The starting design is a 72-residue minibinder that lays its first and third helices against a mostly helical face of a SpoIIAA-like protein from Thalassobaculum.

Target: MSPEGTAHPASVATGEVPGGRISWEVDYRRLVLIIRLCGGVTDDDLSNGVPEIWHRHPEVLDCATLVDARELTGEGKYGWRGLRDVSSAWKRFAMGRDAGTRVAIVLRDTLLTKLARAVSFDYPGSVFRIFFSVEDAEDWLGMR

Starting binder: NPELARMAGVLEEIAEELRQRGVPFYDDFARFVREFRAAAERATERGDLEGAAFLHRERKRNLDRYMGLLEQ

Predicted complex (target, then binder):
């Protein structure tokens, strides 16, 4: 059987969480999951949408993650419950296989920066780093 | 327990941010954070694993409570 003769794996997979406030991309060449948060992201967007990305693409355990939250407006009121739910879901999904995984988060809001650090204690294997520019985050992740 | 000290530090940074924003519940949150730091130091000195687990849960519970108030 030769799936290569009839189809080739995409070098990138993309999608959106329902509602359009969260989009995602898996770059298989660079091994990075990119998640973009835009506007008034809700707790349900996070709780229901983000883990689905992992379950559909379990290879993200081999990827770094870039969260681009520069266009997050805060109208969803910080998304704290959603962040907690995502951390619980990651713990169940990763089952300790996330040692040394890098997560870069690009934010503008100083309170959200600190809330992200507070939730990072629920990701004991991961290395979190906060940036104010996507270029710096990409450099840290080795994407450039 | 260096993790408890880092938790306390992050909560203190949140408290300072809430102070700057002038939230009405600041005094209550600041009291929680001071008590958290003190308890974290005691748990670390005593090697108290059950106390550390309790503080981890208290961090989550209090952030849920106060972030809920912020949304009002």
């Amino acid at each position: 059987m030769s799936p290569e003769g009839t189809a080739h794996p995409a070098s990138v997979a993309t999608g959106e969480v329902p509602g359009g406030r969260i989009s995602w991309e898996v770059d298989y060449r660079r091994l990075v999951l990119i998640i973009r948060l835009c506007g008034g992201v809700t707790d349900d967007d996070l709780s229901n949408g983000v883990p689905e990305i992992w379950h559909r693409h379990p290879e993200v355990l081999d990827c770094a993650t870039l969260v681009d939250a520069r266009e997050l407006t805060g109208e969803g009121k910080y998304g704290w419950r959603g962040l907690r739910d995502v951390s619980s879901a990651w713990k169940r999904f990763a089952m300790g296989r996330d040692a040394g995984t890098r997560v870069a988060i690009v934010l503008r809001d100083t309170l959200l920066t600190k809330l992200a650090r507070a939730v990072s204690f629920d990701y004991p294997g991961s290395v979190f780093r906060i940036f104010f520019s996507v270029e710096d985050a990409e450099d840290w992740l080795g994407m450039r | 327990n260096p993790e408890l000290a880092r938790m306390a530090g992050v909560l203190e940074e949140i408290a300072e941010e809430l102070r700057q924003r002038g939230v009405p519940f600041y005094d209550d949150f600041a009291r929680f954070v001071r008590e958290f730091r003190a308890a974290a130091e005691r748990a670390t000195e005593r090697g108290d694993l059950e106390g550390a687990a309790f503080l981890h849960r208290e961090r989550k519970r209090n952030l849920d409570r106060y972030m809920g108030l912020l949304e009002q």

Every structure and binding outcome here comes from computation, not experiment.

On binder helix 1, Glu3, Arg6, Met7 and Val10 gather around target Phe121, while Glu13, Glu17 and Arg21 form salt bridges with target Arg117, Lys114 and Asp109, respectively. On helix 3, Arg59 and Lys60 pair with target Asp122, and Leu63, Asp64 and Met67 rest against target Trp80. Each candidate is built from and compared with the parent, the best design so far.

The first candidate is p.Glu17Asp + p.Lys60Phe. Glu17 hydrogen-bonds to target Thr110, touches Leu111 and pairs with Lys114, while binder Lys60 pairs with target Asp122. The combination is predicted to impair binding and is dropped. Asp17 keeps both polar links, and Phe60 trades the salt bridge for contact with target Trp80 and Arg84. That trade may be unfavorable here, though neither mutation is tested alone.

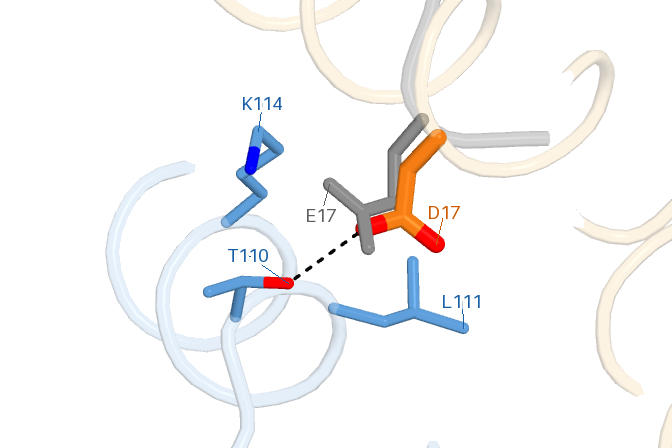
The p.Glu17Asp site, with the old side chain in gray, the new one in orange, and target Thr110, Leu111 and Lys114 in blue. In every panel, a dashed line is a polar contact in that particular model; only those that persist from model to model count as bonds in the text.

In p.Gln20Arg + p.Lys60Phe, the same lysine is replaced along with Gln20, which has no lasting target contact. This pair is also predicted to impair binding, so the parent stands. Arg20 only grazes target Thr110, and Phe60 lies against target Trp80 and Asp122. Binder Leu18 reaches target Leu111, but Glu17 loses its packing against target Thr110 and its bridge to Lys114. Lost charge pairing on both helices is a plausible cost.

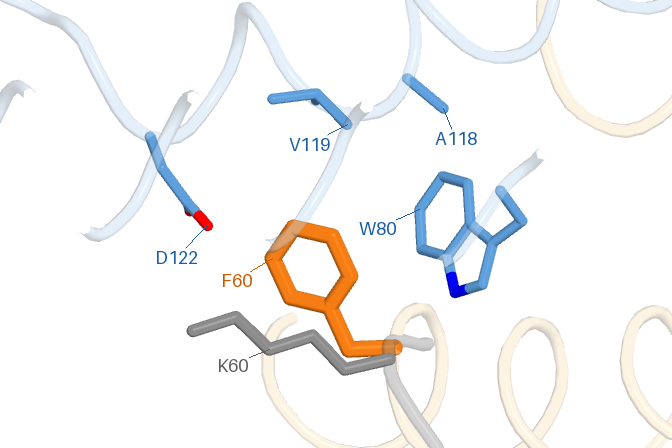
The p.Lys60Phe site with target Trp80, Ala118, Val119 and Asp122.

Next comes p.Arg21Phe + p.Glu71Asp. Arg21 pairs with target Asp109 and touches Leu111, while Glu71 rests on target Lys77, near the like-charged Asp43. The mutations are predicted to impair binding severely and are discarded. The candidate cannot be placed reliably on the target, so no contacts explain the loss.

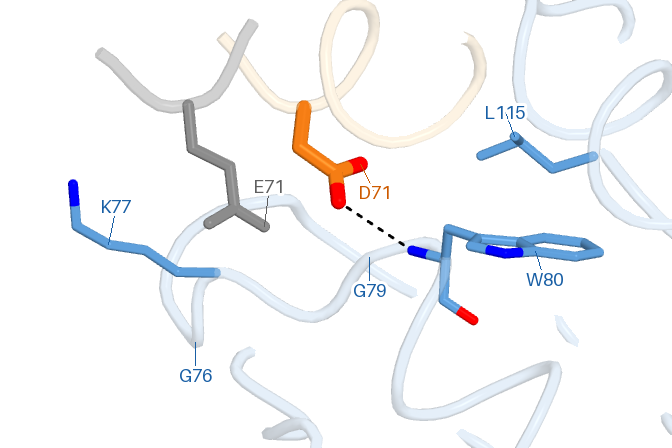
The p.Glu71Asp site with target Gly76, Lys77, Gly79, Trp80 and Leu115.

The mutation p.Arg59Phe replaces an arginine that hydrogen-bonds to the backbone of target Ala118 and pairs with Asp122. It is predicted to improve binding greatly, and this candidate becomes the parent. Phe59 settles against target Ala118 and Phe121, suggesting that covering this nonpolar patch is worth more than the arginine's polar links. The gain comes even though binder Lys60 now lies near the positive charge of target Lys91.

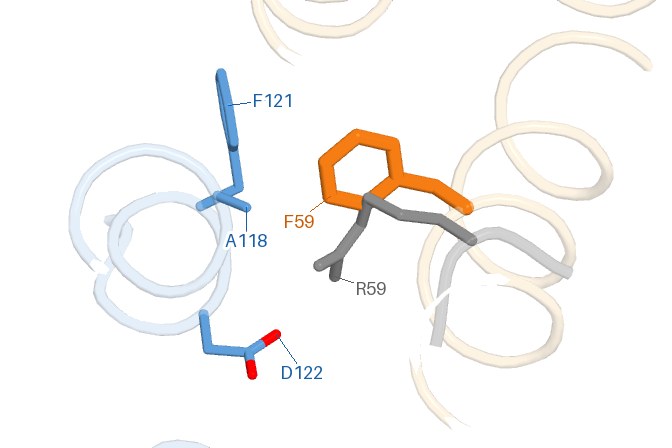
The p.Arg59Phe site with target Ala118, Phe121 and Asp122.

The pair p.Glu17Asp + p.Lys60Phe is now applied to this parent. Here Glu17 contacts target Thr110 and Leu111 without bridging to Lys114, and Lys60 touches target Arg84, pairs with Asp122 and sits near Lys91. This time the pair is predicted to improve binding, and both mutations are carried forward.

Asp17 gives up target Thr110 but bridges to Lys114, and Phe60 fits among target Trp80, Arg84, Phe121 and Asp122. Binder His56 gains a hydrogen bond to the backbone of target Phe121, while Arg21 loses its bridge to target Asp109. Only position 59 distinguishes this setting from the first attempt. Adjacent phenylalanines may form a continuous packing surface, and relief of the lysine repulsion or the restored Lys114 bridge may also contribute.

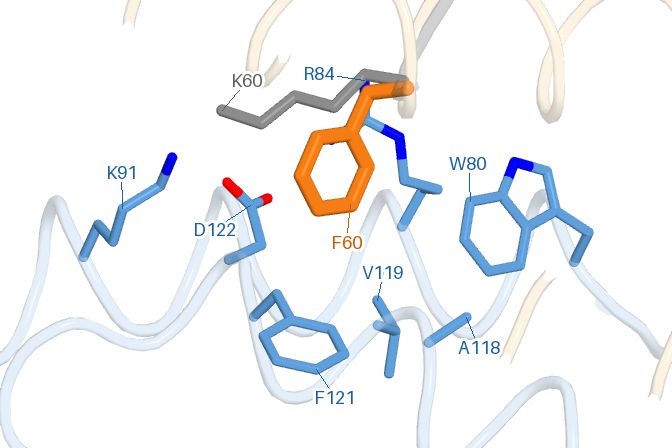
The p.Lys60Phe site with target Trp80, Arg84, Lys91, Ala118, Val119, Phe121 and Asp122.

With p.Arg21Tyr, the residue replaced now touches only target Leu111. Predicted binding is essentially unchanged, and the parent stays. Tyr21 meets the same leucine, so its ring probably stands in for the arginine's hydrocarbon stem.

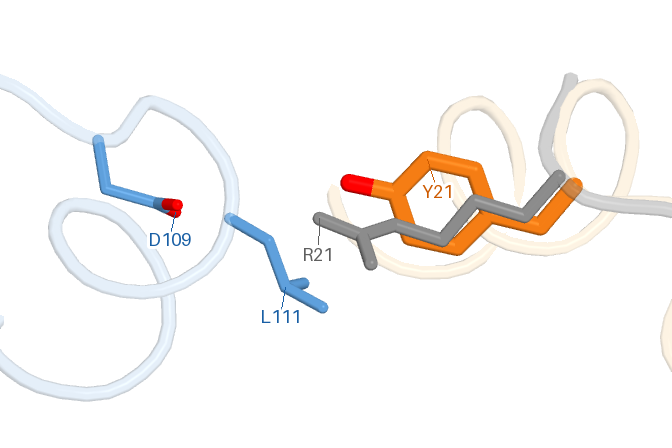
The p.Arg21Tyr site with target Asp109 and Leu111.

The candidate p.Met7Glu alters a methionine lying against target Phe121. It is predicted to impair binding and is set aside. Glu7 still touches the ring, but binder Glu3 and His56 lose their contacts with Phe121, which new contacts at target Leu111 and Gly79 do not offset. A carboxylate is probably a poorer neighbor for this aromatic surface than methionine.

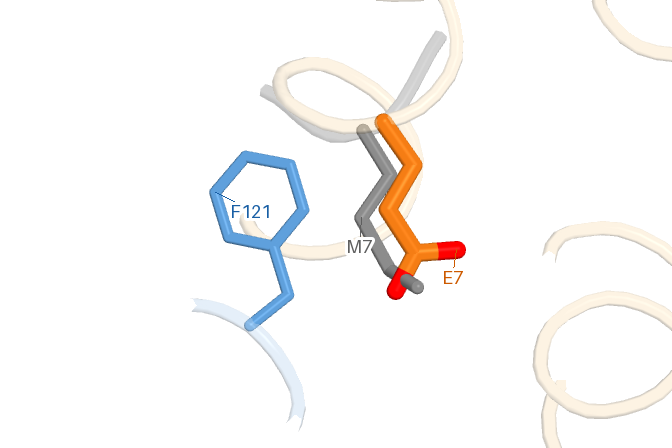
The p.Met7Glu site with target Phe121.

In p.Glu3Trp + p.Glu13Asp, the first glutamate touches target Phe121, and the second lies along target Lys114 and pairs with Arg117. Together they are predicted to leave binding about the same, and neither is kept. Trp3 still meets Phe121, while the shorter Asp13 keeps Lys114 but loses the salt bridge. Either that bridge matters little or the tryptophan compensates.

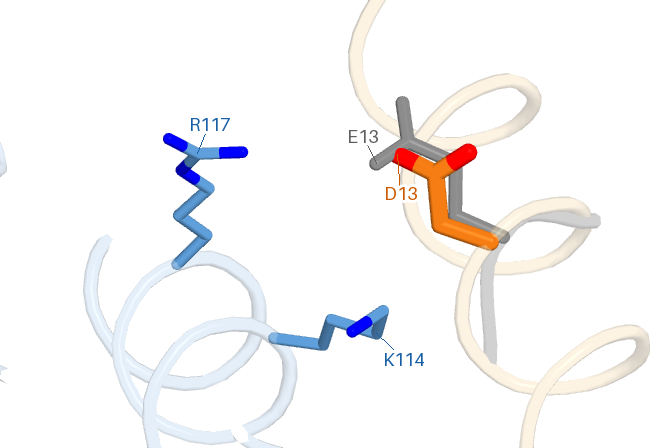
The p.Glu13Asp site with target Lys114 and Arg117.

The mutation p.Glu3Asn removes the charge from that same neighbor of target Phe121. Little change in binding is predicted, so the parent remains. Asn3 maintains the contact, which suggests the charge is dispensable.

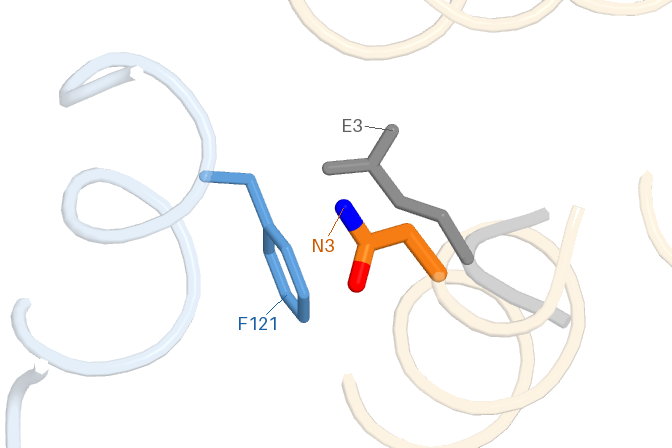
The p.Glu3Asn site with target Phe121.

With p.Glu3Asp, the side chain beside target Phe121 stays acidic but shortens. The predicted effect is again neutral, and Glu3 stays. Asp3 only brushes the ring, so this peripheral contact probably contributes little.

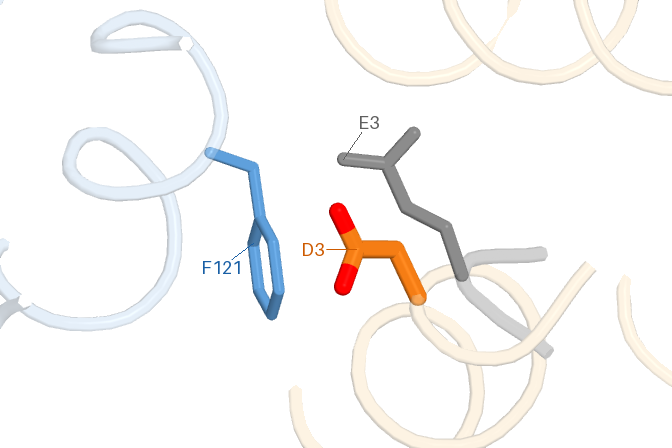
The p.Glu3Asp site with target Phe121.

On helix 3, p.Asp64Leu replaces an aspartate that hydrogen-bonds to target Trp80 and forms a salt bridge with Arg84. Predicted to impair binding sharply, it is rejected. No dependable model of the complex emerges. Leucine can make neither polar interaction, so the likely reason is that they help hold the helix in place.

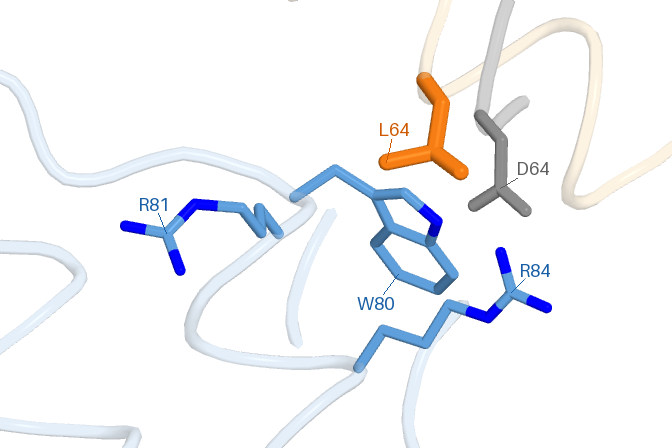
The p.Asp64Leu site with target Trp80, Arg81 and Arg84.

The candidate p.Val10His + p.Met67Val changes both contact helices. Val10 sits among target Arg117, Ala118 and Phe121, and Met67 covers target Trp80 and Leu115. The pair is predicted to impair binding heavily, leaving the parent in place. His10 no longer touches Phe121, Val67 keeps the methionine's partners, and binder Phe60 gains contact with target Ala118. The larger, more polar histidine may fit poorly, but reduced bulk at position 67 could share the blame.

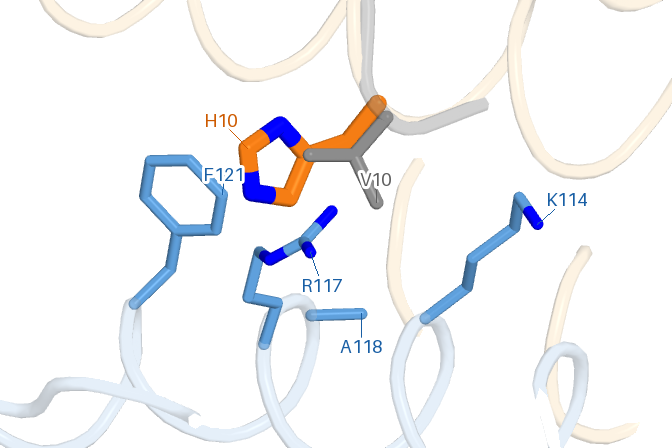
The p.Val10His site with target Lys114, Arg117, Ala118 and Phe121.

Two acids are replaced in p.Asp17Leu + p.Glu71Ala. Asp17 touches target Leu111 and pairs with Lys114, while Glu71 hydrogen-bonds to the backbone of target Trp80 and lies near Asp43. Predicted binding holds level, and the parent is retained. Leu17 rests on Leu111 and Lys114, Ala71 makes no persistent contact, and binder Glu13 takes over the bridge to Lys114. That substitute pairing and the removal of repulsion from Asp43 may balance the losses.

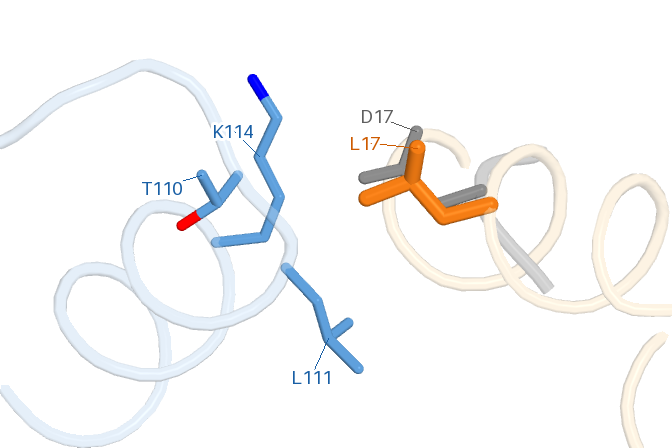
The p.Asp17Leu site with target Thr110, Leu111 and Lys114.

The single mutation p.Asp17Tyr replaces the same partner of target Leu111 and Lys114. It makes no appreciable difference to predicted binding and is not adopted. Tyr17 lies against both, while binder Arg21 loses touch with Leu111. Packing seems able to substitute for the salt bridge here.

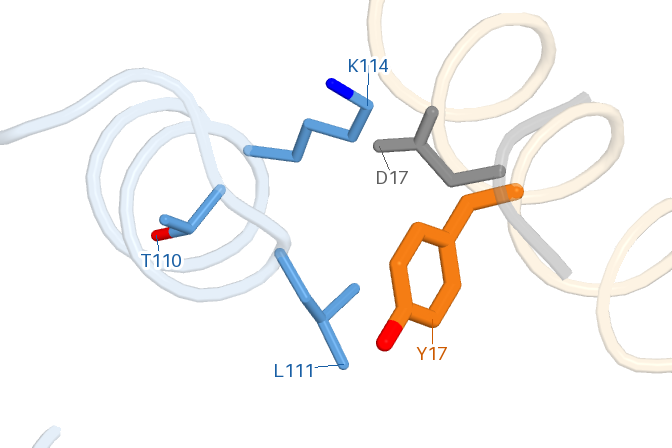
The p.Asp17Tyr site with target Thr110, Leu111 and Lys114.

In p.Gly51Ala + p.Phe59Tyr, the glycine has no regular target contact and the phenylalanine covers target Ala118 and Phe121. Binding is predicted to stay much as it is, and the parent carries on. Ala51 stays out of the interface, while Tyr59 loses Phe121 but still lies on Ala118 and hydrogen-bonds to its backbone. The new bond may repay the lost aromatic contact.

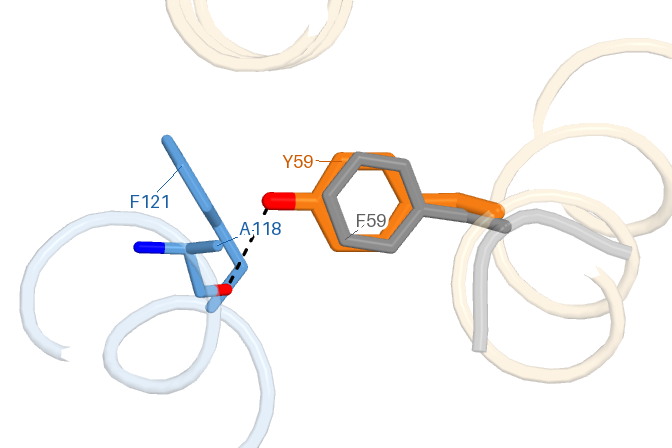
The p.Phe59Tyr site with target Ala118 and Phe121.

The candidate p.Val10Ala + p.Glu13Arg changes the valine among target Arg117, Ala118 and Phe121, and the glutamate that touches target Lys114 and pairs with Arg117. It is predicted to impair binding drastically and is dropped. No trustworthy placement is found, so any explanation is tentative. Alanine may leave a gap, and arginine would bring positive charge next to basic target residues.

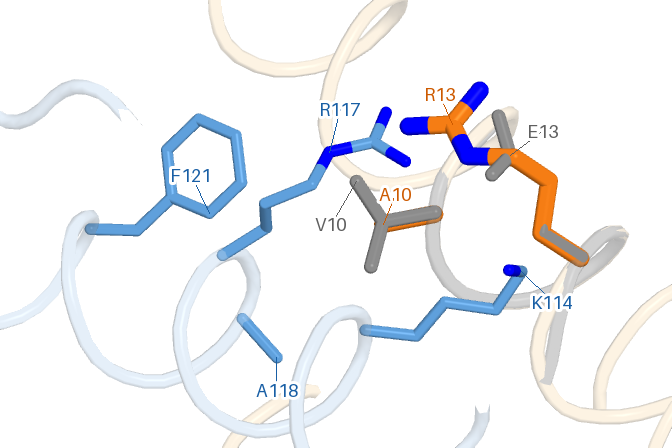
The p.Val10Ala + p.Glu13Arg candidate laid onto the parent's pose, with target Lys114, Arg117, Ala118 and Phe121.

The best design overall is p.Glu17Asp + p.Arg59Phe + p.Lys60Phe. Its interface is confidently modelled, and it is predicted to bind far better than the starting design.

Final binder: NPELARMAGVLEEIAEDLRQRGVPFYDDFARFVREFRAAAERATERGDLEGAAFLHREFFRNLDRYMGLLEQ

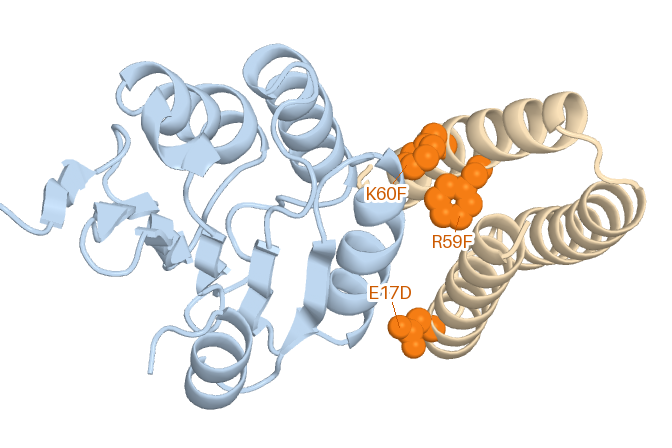
The final complex, with the target in pale blue, the binder in pale orange and the side chains that differ from the start as orange spheres.

The predictions favor a binder that covers target Ala118, Phe121 and Trp80 with nonpolar side chains. The clearest gain is an aromatic ring at binder position 59, where tyrosine appears about as suitable as phenylalanine. Phe60 with Asp17 is favored only once Phe59 is present. Around these, the models favor keeping the nonpolar Met7 and the acidic Asp64, with its polar links to target Trp80 and Arg84. A compact hydrophobic residue such as Val10 also looks important, although it is only ever changed alongside another position.

Binder positions 3 and 17 accept varied side chains, and position 21 accepts tyrosine, all without further predicted gain. The predictions argue against an acid at position 7, leucine at 64, and the pairs p.Val10His + p.Met67Val, p.Val10Ala + p.Glu13Arg and, at least in the starting design, p.Arg21Phe + p.Glu71Asp.